# Substitutions in a nanobody directed at an ABM domain protein

The target was an ABM domain-containing protein from Pseudomonadota. Its site combined helices, loops and a strand, presenting hydrophobic side chains alongside acidic ones. The binder was a 126-residue nanobody, numbered here sequentially along its chain, as is the target.

Target sequence: MIKTVEAFTYKLAVGTVPSAFVAANGKVNEWLKKQPGFLKRELSQLEDDSWLDIAHWKSAAEAKQAGEKFMTELSDCECMSMIDPDSNKMSHGELHLAI

Starting nanobody: EVQLVESGGGLVQAGDSLRLSCTASGRISAGYGVAWFRQAPGKEREFVSVIYRFFGITDYADSVRGRFSISADSAKNTVYLQMNSLKPEDTAVYYCAVVRLKDLSGGRMDFEILHWGQGTQVTVSS

Co-folded model of the target and the binder:
């Protein structure tokens, strides 16, 4: 099966300290490790202070299922309160090359 | 504590359009949705539409699909319900709400309501 990349770009809410945001992701990271098809997550701050949040999945279906479960299980986690929701852009894609 | 204020209701003719607004007094977590519900006289409050801005998800009750459109303007901290091709059966008090998704089993959304708005009356005459 072709692996799926799930990519978010977003900004943090005004006044959020970057290191506090990173620290607030512990529950999300542990939860992700238990999701069917989860491969890895990479969270980066870009030069314009936006964030690039990339997850890799075995399939698009598993990424979609996890997103739906996230909405029911982790919607009120700390890191979600730190994100500006209207800055978010989300895409899914097929992974064609990795080295 | 988040407070929600609906506006834009009124009396219109069948076939007309209205746009409802729901303005929040404070920031809503990216993990939550904003939904519209409605209650006709003598009936239970029923789901109309929901938006989850972070996840890029919208959904609609079958009775309004294709006629109603939900959207958001973050600069104004406001969610809109555009209601086109209104029918007398759309007559109701419309409420916005901050919601958390409880369950997606069977493809139906089941919500926990975190905060209700005050409601705005929409009356559609034939």
């Amino acid at each position: 099966m072709i692996k799926t990349v799930e990519a978010f770009t977003y900004k943090l809410a005004v006044g959020t300290v970057p290191s506090a945001f990173v620290a607030a992701n512990g529950k999300v990271n542990e939860w992700l490790k238990k999701q069917p098809g989860f491969l890895k997550r990479e969270l980066s701050q870009l030069e314009d202070d936006s964030w690039l949040d990339i997850a890799h999945w075995k399939s698009a279906a598993e990424a979609k299922q996890a997103g739906e479960k996230f909405m029911t299980e982790l919607s009120d986690c700390e890191c979600m309160s730190m994100i500006d929701p209207d800055s978010n852009k989300m895409s899914h894609g097929e992974l064609h090359l990795a080295i | 504590e988040v407070q929600l204020v609906e506006s834009g209701g009124g009396l219109v003719q069948a076939g007309d359009s209205l746009r409802l607004s729901c303005t929040a007094s404070g920031r809503i977590s990216a993990g939550y949705g904003v939904a519209w519900f409605r209650q006709a006289p003598g009936k239970e409050r029923e789901f109309v539409s929901v938006i989850y801005r972070f996840f890029g998800i919208t959904d609609y009750a079958d009775s309004v699909r294709g006629r109603f459109s939900i959207s958001a303007d973050s600069a104004k901290n406001t969610v809109y319900l555009q209601m086109n091709s209104l029918k007398p059966e759309d007559t109701a008090v419309y409420y916005c709400a901050v919601v958390r998704l409880k369950d997606l089993s069977g493809g139906r959304m089941d919500f926990e309501i975190l905060h209700w708005g005050q409601g705005t009356q929409v009356t559609v005459s034939s």

All structures and outcomes were computed predictions, and none was measured. Each trial altered the template, meaning the best design so far. Substituted positions always belong to the binder.

## Trial 1

With F to P at position 54 and R to K at position 100, predicted affinity came out far behind the template's. In CDR2, F54 had lain against target F8, Y10, M80, I83, P85 and N88, while R100 in CDR3 formed a salt bridge with target D76. The variant could not be placed reliably. Lysine keeps the charge, whereas proline removes the aromatic ring and constrains the backbone, making it the likelier cause.

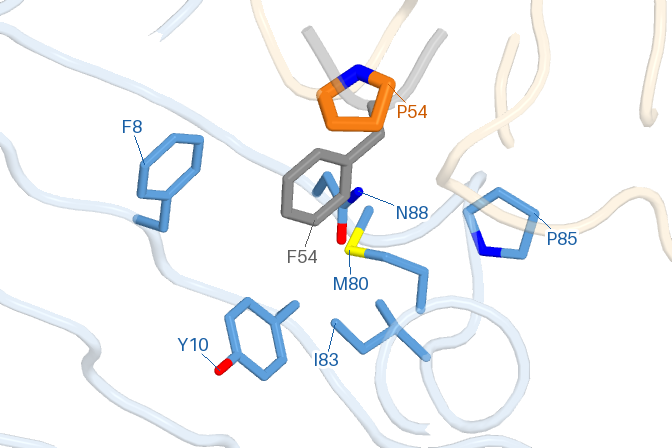
F to P at position 54 beside target F8, M80 and I83, with the old side chain gray, the new one orange and target residues blue. Dashes in these pictures mark polar contacts in a single prediction; a bond that most other predictions lack is treated as absent in the text.

## Trial 2

A variant with Y to N at position 52, F to G at 54 and F to V at 55 was judged far worse in predicted binding. Y52 had touched target M71, and F55 target F70, M71 and M80. No dependable complex emerged, plausibly because CDR2 had lost three rings that covered hydrophobic surface.

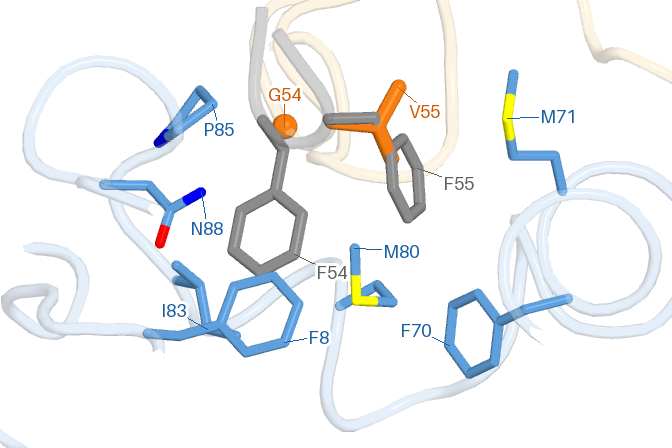
F to G at position 54 and F to V at 55, laid onto the template's pose near target F8, F70, M71 and M80.

## Trial 3

Together, R to V at position 53, F to H at 54 and R to G at 100 were predicted to leave a much poorer binder. Its position was uncertain. The arginines had paired with target D86 and D76 respectively, and histidine is more polar than phenylalanine, so both charge pairing and packing may have suffered.

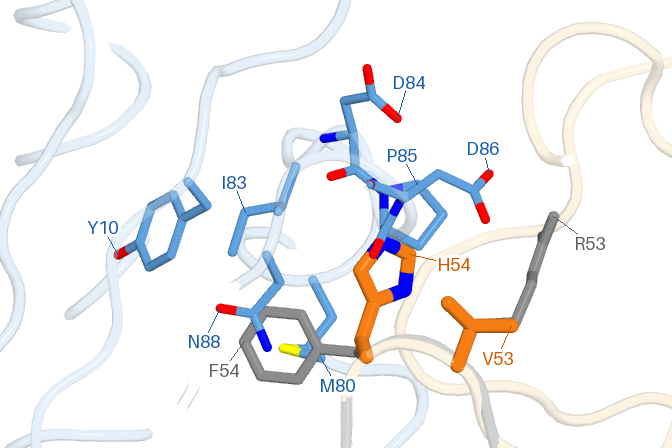
F to H at position 54 and R to V at 53, laid onto the template's pose near target M80, P85 and D86.

## Trial 4

When F to L at position 54 was made alone, predicted binding went down. L54 kept its packing and backbone hydrogen bond with target N88 but lost the other five partners. Binder R27 also lost its hydrogen bond to the target's S81 backbone. Hydrophobicity alone was apparently insufficient without phenylalanine's broad, flat ring.

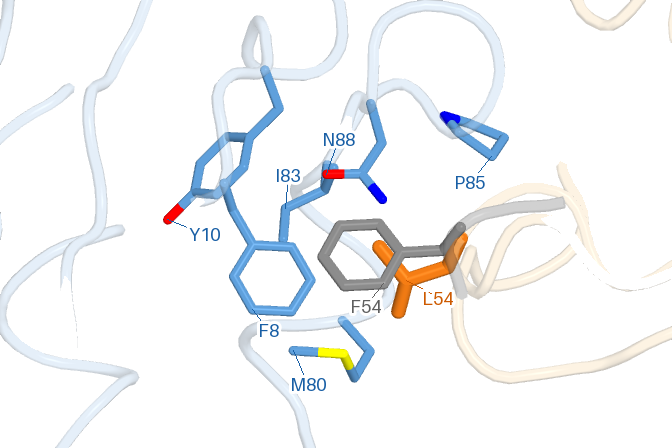
F to L at position 54 among target F8, Y10, M80, I83, P85 and N88.

## Trial 5

Modelled binding deteriorated after R to L at position 27, G to L at 31 and Y to N at 52. In CDR1, R27 had touched target A13 and bonded to S81, while G31 grazed target S75 and M80. With no reliable complex, crowding at 31 could not be distinguished from lost contacts at 27 or 52.

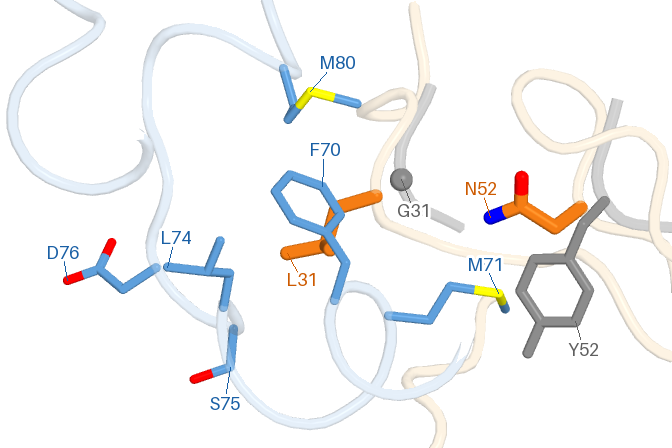
G to L at position 31 and Y to N at 52 near target M71, S75 and M80.

## Trial 6

Combining G to W at position 31, R to Y at 53 and F to V at 55 rendered the binder far less sticky in the prediction. Its placement was again unresolved. Tryptophan may have overfilled glycine's space, but the charge facing target D86 and the ring against target F70 and M71 had also gone.

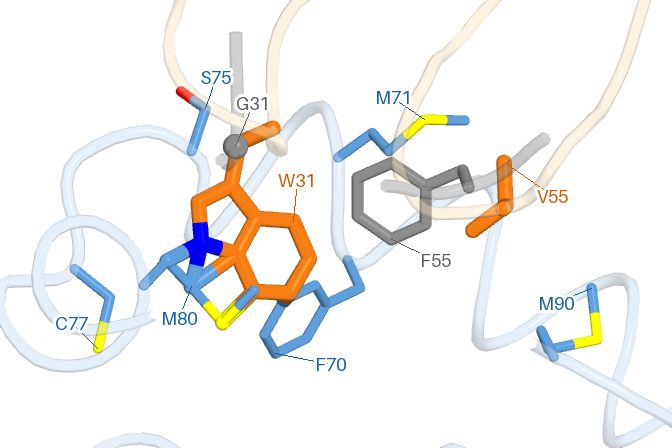
G to W at position 31 and F to V at 55 near target F70, M71, S75 and M80.

## Trial 7

With G to A at position 31, predicted affinity came out about even. The added methyl group packed against target S75 and M80, which glycine had only brushed. There was evidently room for a small side chain, but the template was kept.

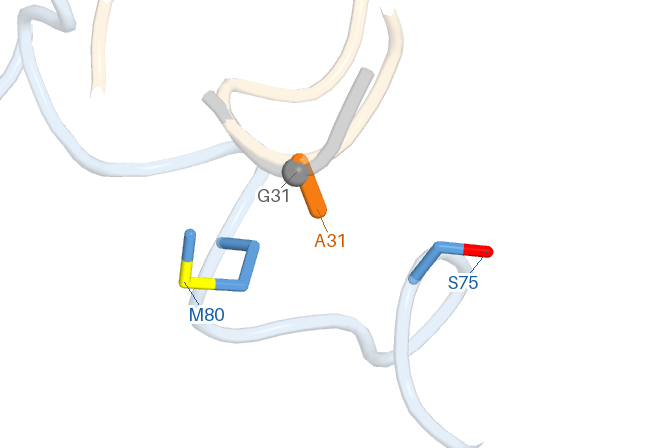
G to A at position 31 beside target S75 and M80.

## Trial 8

A variant with A to G at position 30, Y to Q at 32 and F to L at 54 was judged worse in predicted binding. G30 lost alanine's backbone hydrogen bond to target M80 and its packing on M80, I83 and P85. Q32 scarcely reached target D76, where tyrosine had rested. L54 retained more partners than in trial 4 but again missed target F8 and Y10. Binder D73 also approached the like-charged target D86.

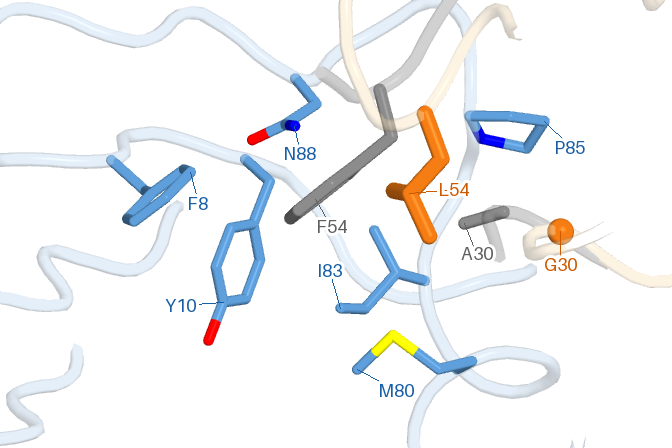
F to L at position 54 and A to G at 30 near target F8, M80, I83 and P85.

## Trial 9

Alone, A to G at position 30 was predicted to leave binding essentially unchanged, and the template stayed. G30 only skimmed target M80 and P85, and binder F54 lost target Y10. A new backbone hydrogen bond from framework S74 to target D86 may have compensated. Trial 8's decline therefore probably arose from its other substitutions.

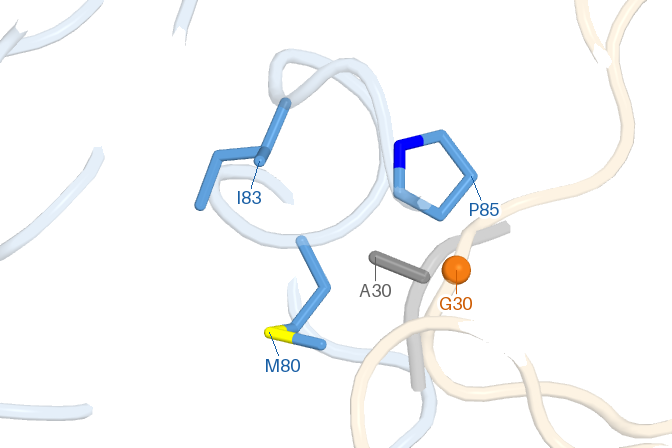
A to G at position 30 beside target M80, I83 and P85.

## Trial 10

When R to K at position 100 and M to I at 109 were made, predicted binding went up, and this variant became the template. K100 preserved the salt bridge with target D76, supporting the suspicion of proline in trial 1. Neither residue at 109 touched the target steadily. Binder S74 gained a backbone hydrogen bond to target D86, but the contacts singled out neither substitution.

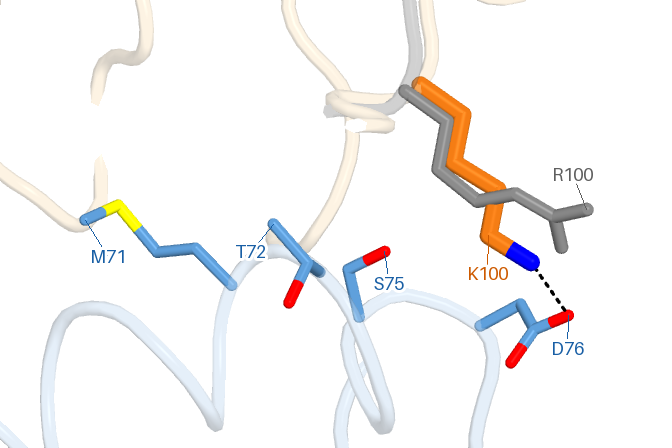
R to K at position 100 near target T72, S75 and D76.

## Trial 11

Modelled binding improved after F to Y at position 55, which was carried forward. Both rings packed against target F70 and M71. Tyrosine preserves the aromatic surface and adds a hydroxyl, although the unchanged contacts did not explain the gain.

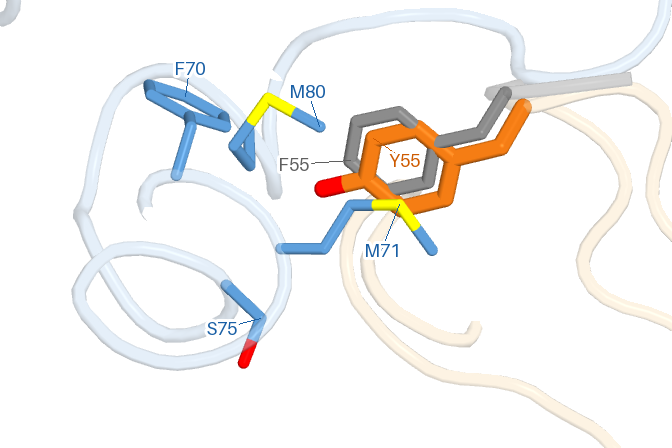
F to Y at position 55 near target F70, M71 and S75.

## Trial 12

Combining R to K at position 27, Y to G at 55 and L to N at 101 made the binder far less sticky in the prediction. No trustworthy complex resulted. Y55 and L101 had both covered target M71, so exposing it was a plausible cause. Lysine might also have failed to reproduce R27's hydrogen bond, by then to the target's I83 backbone.

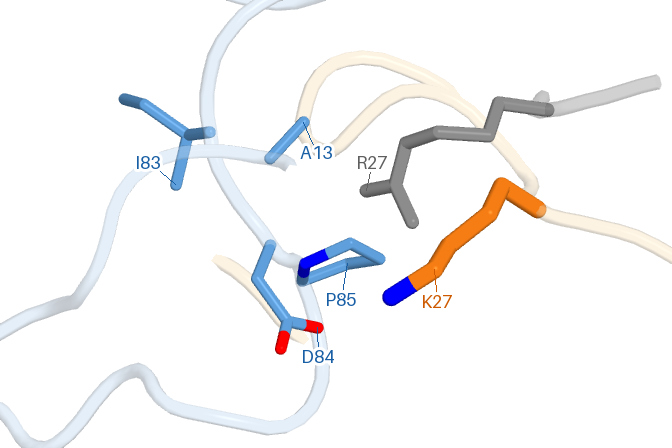
R to K at position 27 near target A13, I83 and D84.

## Trial 13

With R to G at position 53 and D to G at 103, predicted affinity came out far behind. In this template R53 rested on target P85, while D103 hardly touched target T72. The variant had no reliable placement. Besides removing that packing, the glycines may have loosened both loops.

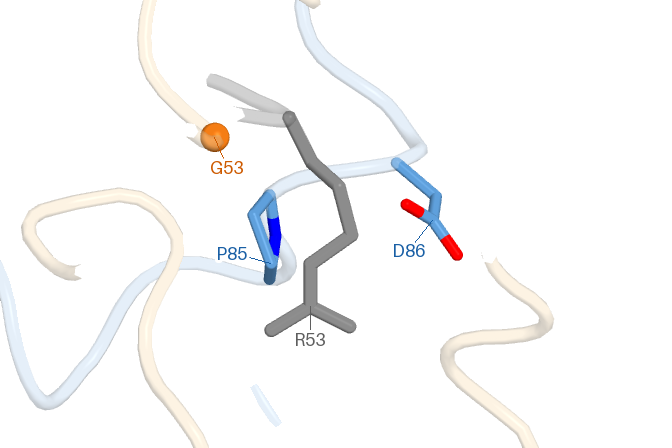
R to G at position 53, laid onto the template's pose beside target P85 and D86.

## Trial 14

A variant with Y to F at position 32 and F to R at 54 was judged worse in predicted binding. F32 added target S75 to its contact with D76. R54 reached target F8, F70 and M80 but left I83 and P85, and binder S74 lost its hydrogen bonds to target D86. A charge in this hydrophobic patch probably outweighed the packing gained by binder Y52 and Y55.

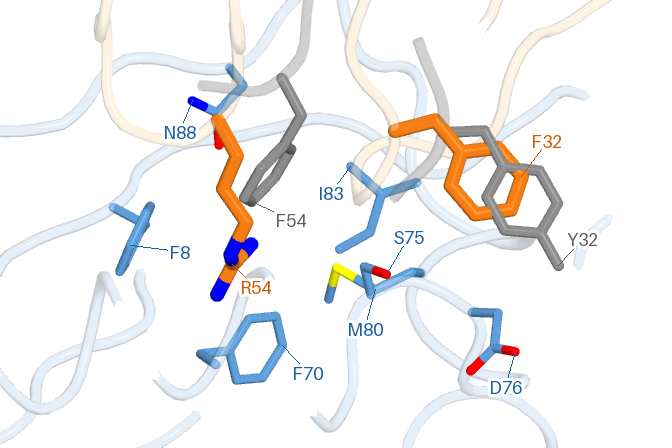
F to R at position 54 and Y to F at 32 near target F8, M80, S75 and D76.

## Trial 15

Together, Y to F at position 32, G to K at 56 and D to K at 103 were predicted to give a better binder, which became the template. F32 again packed on target S75 and D76, pointing to R54 as trial 14's liability. K56 added a hydrogen bond to the target's N88 backbone, while K103, like aspartate, only brushed target T72. Extra positive charge may have suited the acidic site, though no substitution was isolated.

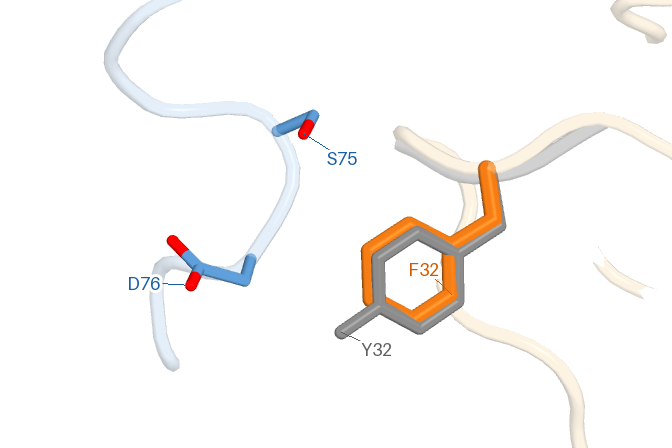
Y to F at position 32 beside target S75 and D76.

## Trial 16

When K to R at position 102, L to T at 104 and F to N at 111 were made, predicted binding went up, and all three were retained. R102 lightly touched target T72, while positions 104 and 111 had no steady contact before or after. Binder Y55 gained a hydrogen bond to target S75, suggesting an indirect effect of these CDR3 changes.

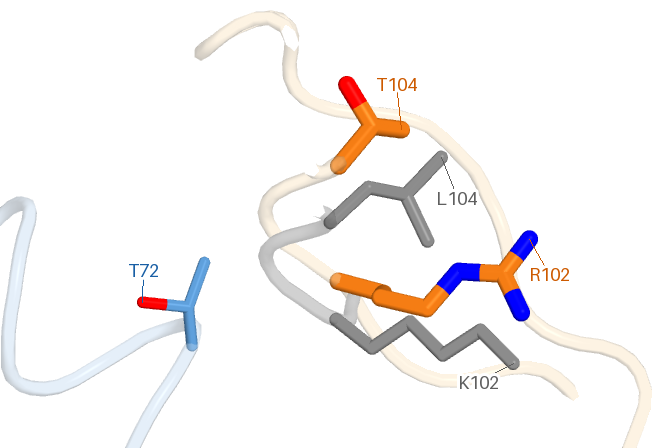
K to R at position 102 and L to T at 104 near target T72.

## Trial 17

Modelled binding deteriorated sharply after R to G at position 53 and L to E at 101, so the template stood. G53 lost arginine's salt bridge with target D86 and barely reached P85. E101 still touched target M71 but set a carboxylate against a hydrophobic residue. Binder D73 neared target D86, and binder Y55 lost its bond to target S75. Poorer charge matching probably contributed.

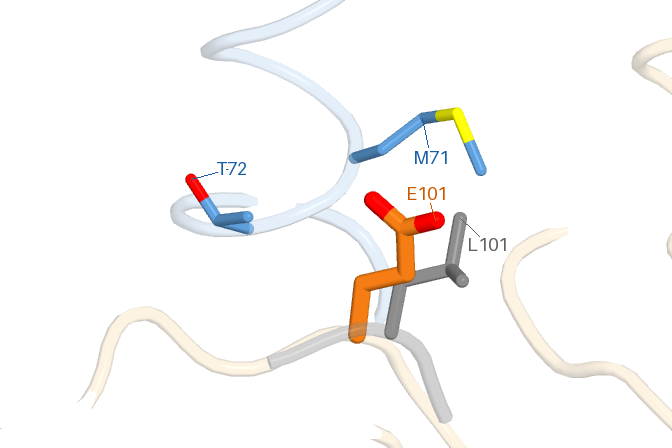
L to E at position 101 beside target M71 and T72.

## The final design and what the target favored

The best design came from trial 16, with a confidently modelled interface and far better predicted binding than the start.

Final nanobody: EVQLVESGGGLVQAGDSLRLSCTASGRISAGFGVAWFRQAPGKEREFVSVIYRFYKITDYADSVRGRFSISADSAKNTVYLQMNSLKPEDTAVYYCAVVKLRKTSGGRIDNEILHWGQGTQVTVSS

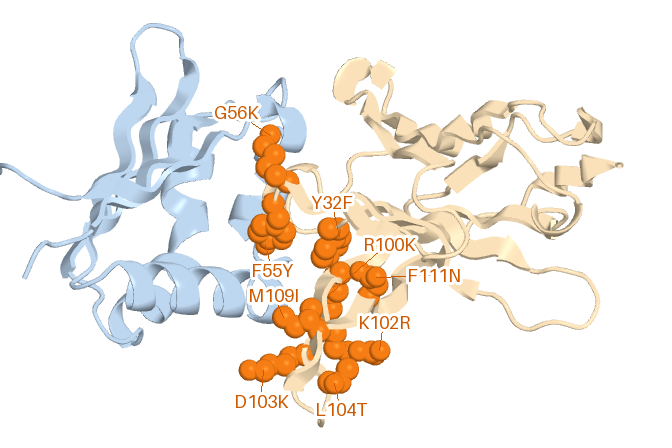
The whole final complex, with the target pale blue, the binder pale orange and side chains that differ from the start as orange spheres.

The predictions favored an aromatic core in CDR2. Binder F54 covered target F8, M80, I83, P85 and N88, and leucine was an inferior replacement. Tyrosine surpassed phenylalanine at 55, finally packing on target F70 and M71 and bonding to S75. Binder L101 also covered target M71, and F32 lay against target S75 and D76.

Around this core, the favored designs offered positive or hydrogen-bonding groups. Binder R53 paired with target D86 and K100 with target D76, while R27 and K56 bonded to the target backbone at I83 and N88. Framework S74 also bonded to target D86. Positions 30 and 31 accepted either glycine or alanine.

The predictions argued against losing the rings at 54 and 55, removing R53, adding bulk at 31, or making 101 polar or acidic. Apart from leucine at 54, these warnings rested on combined substitutions and were correspondingly less certain.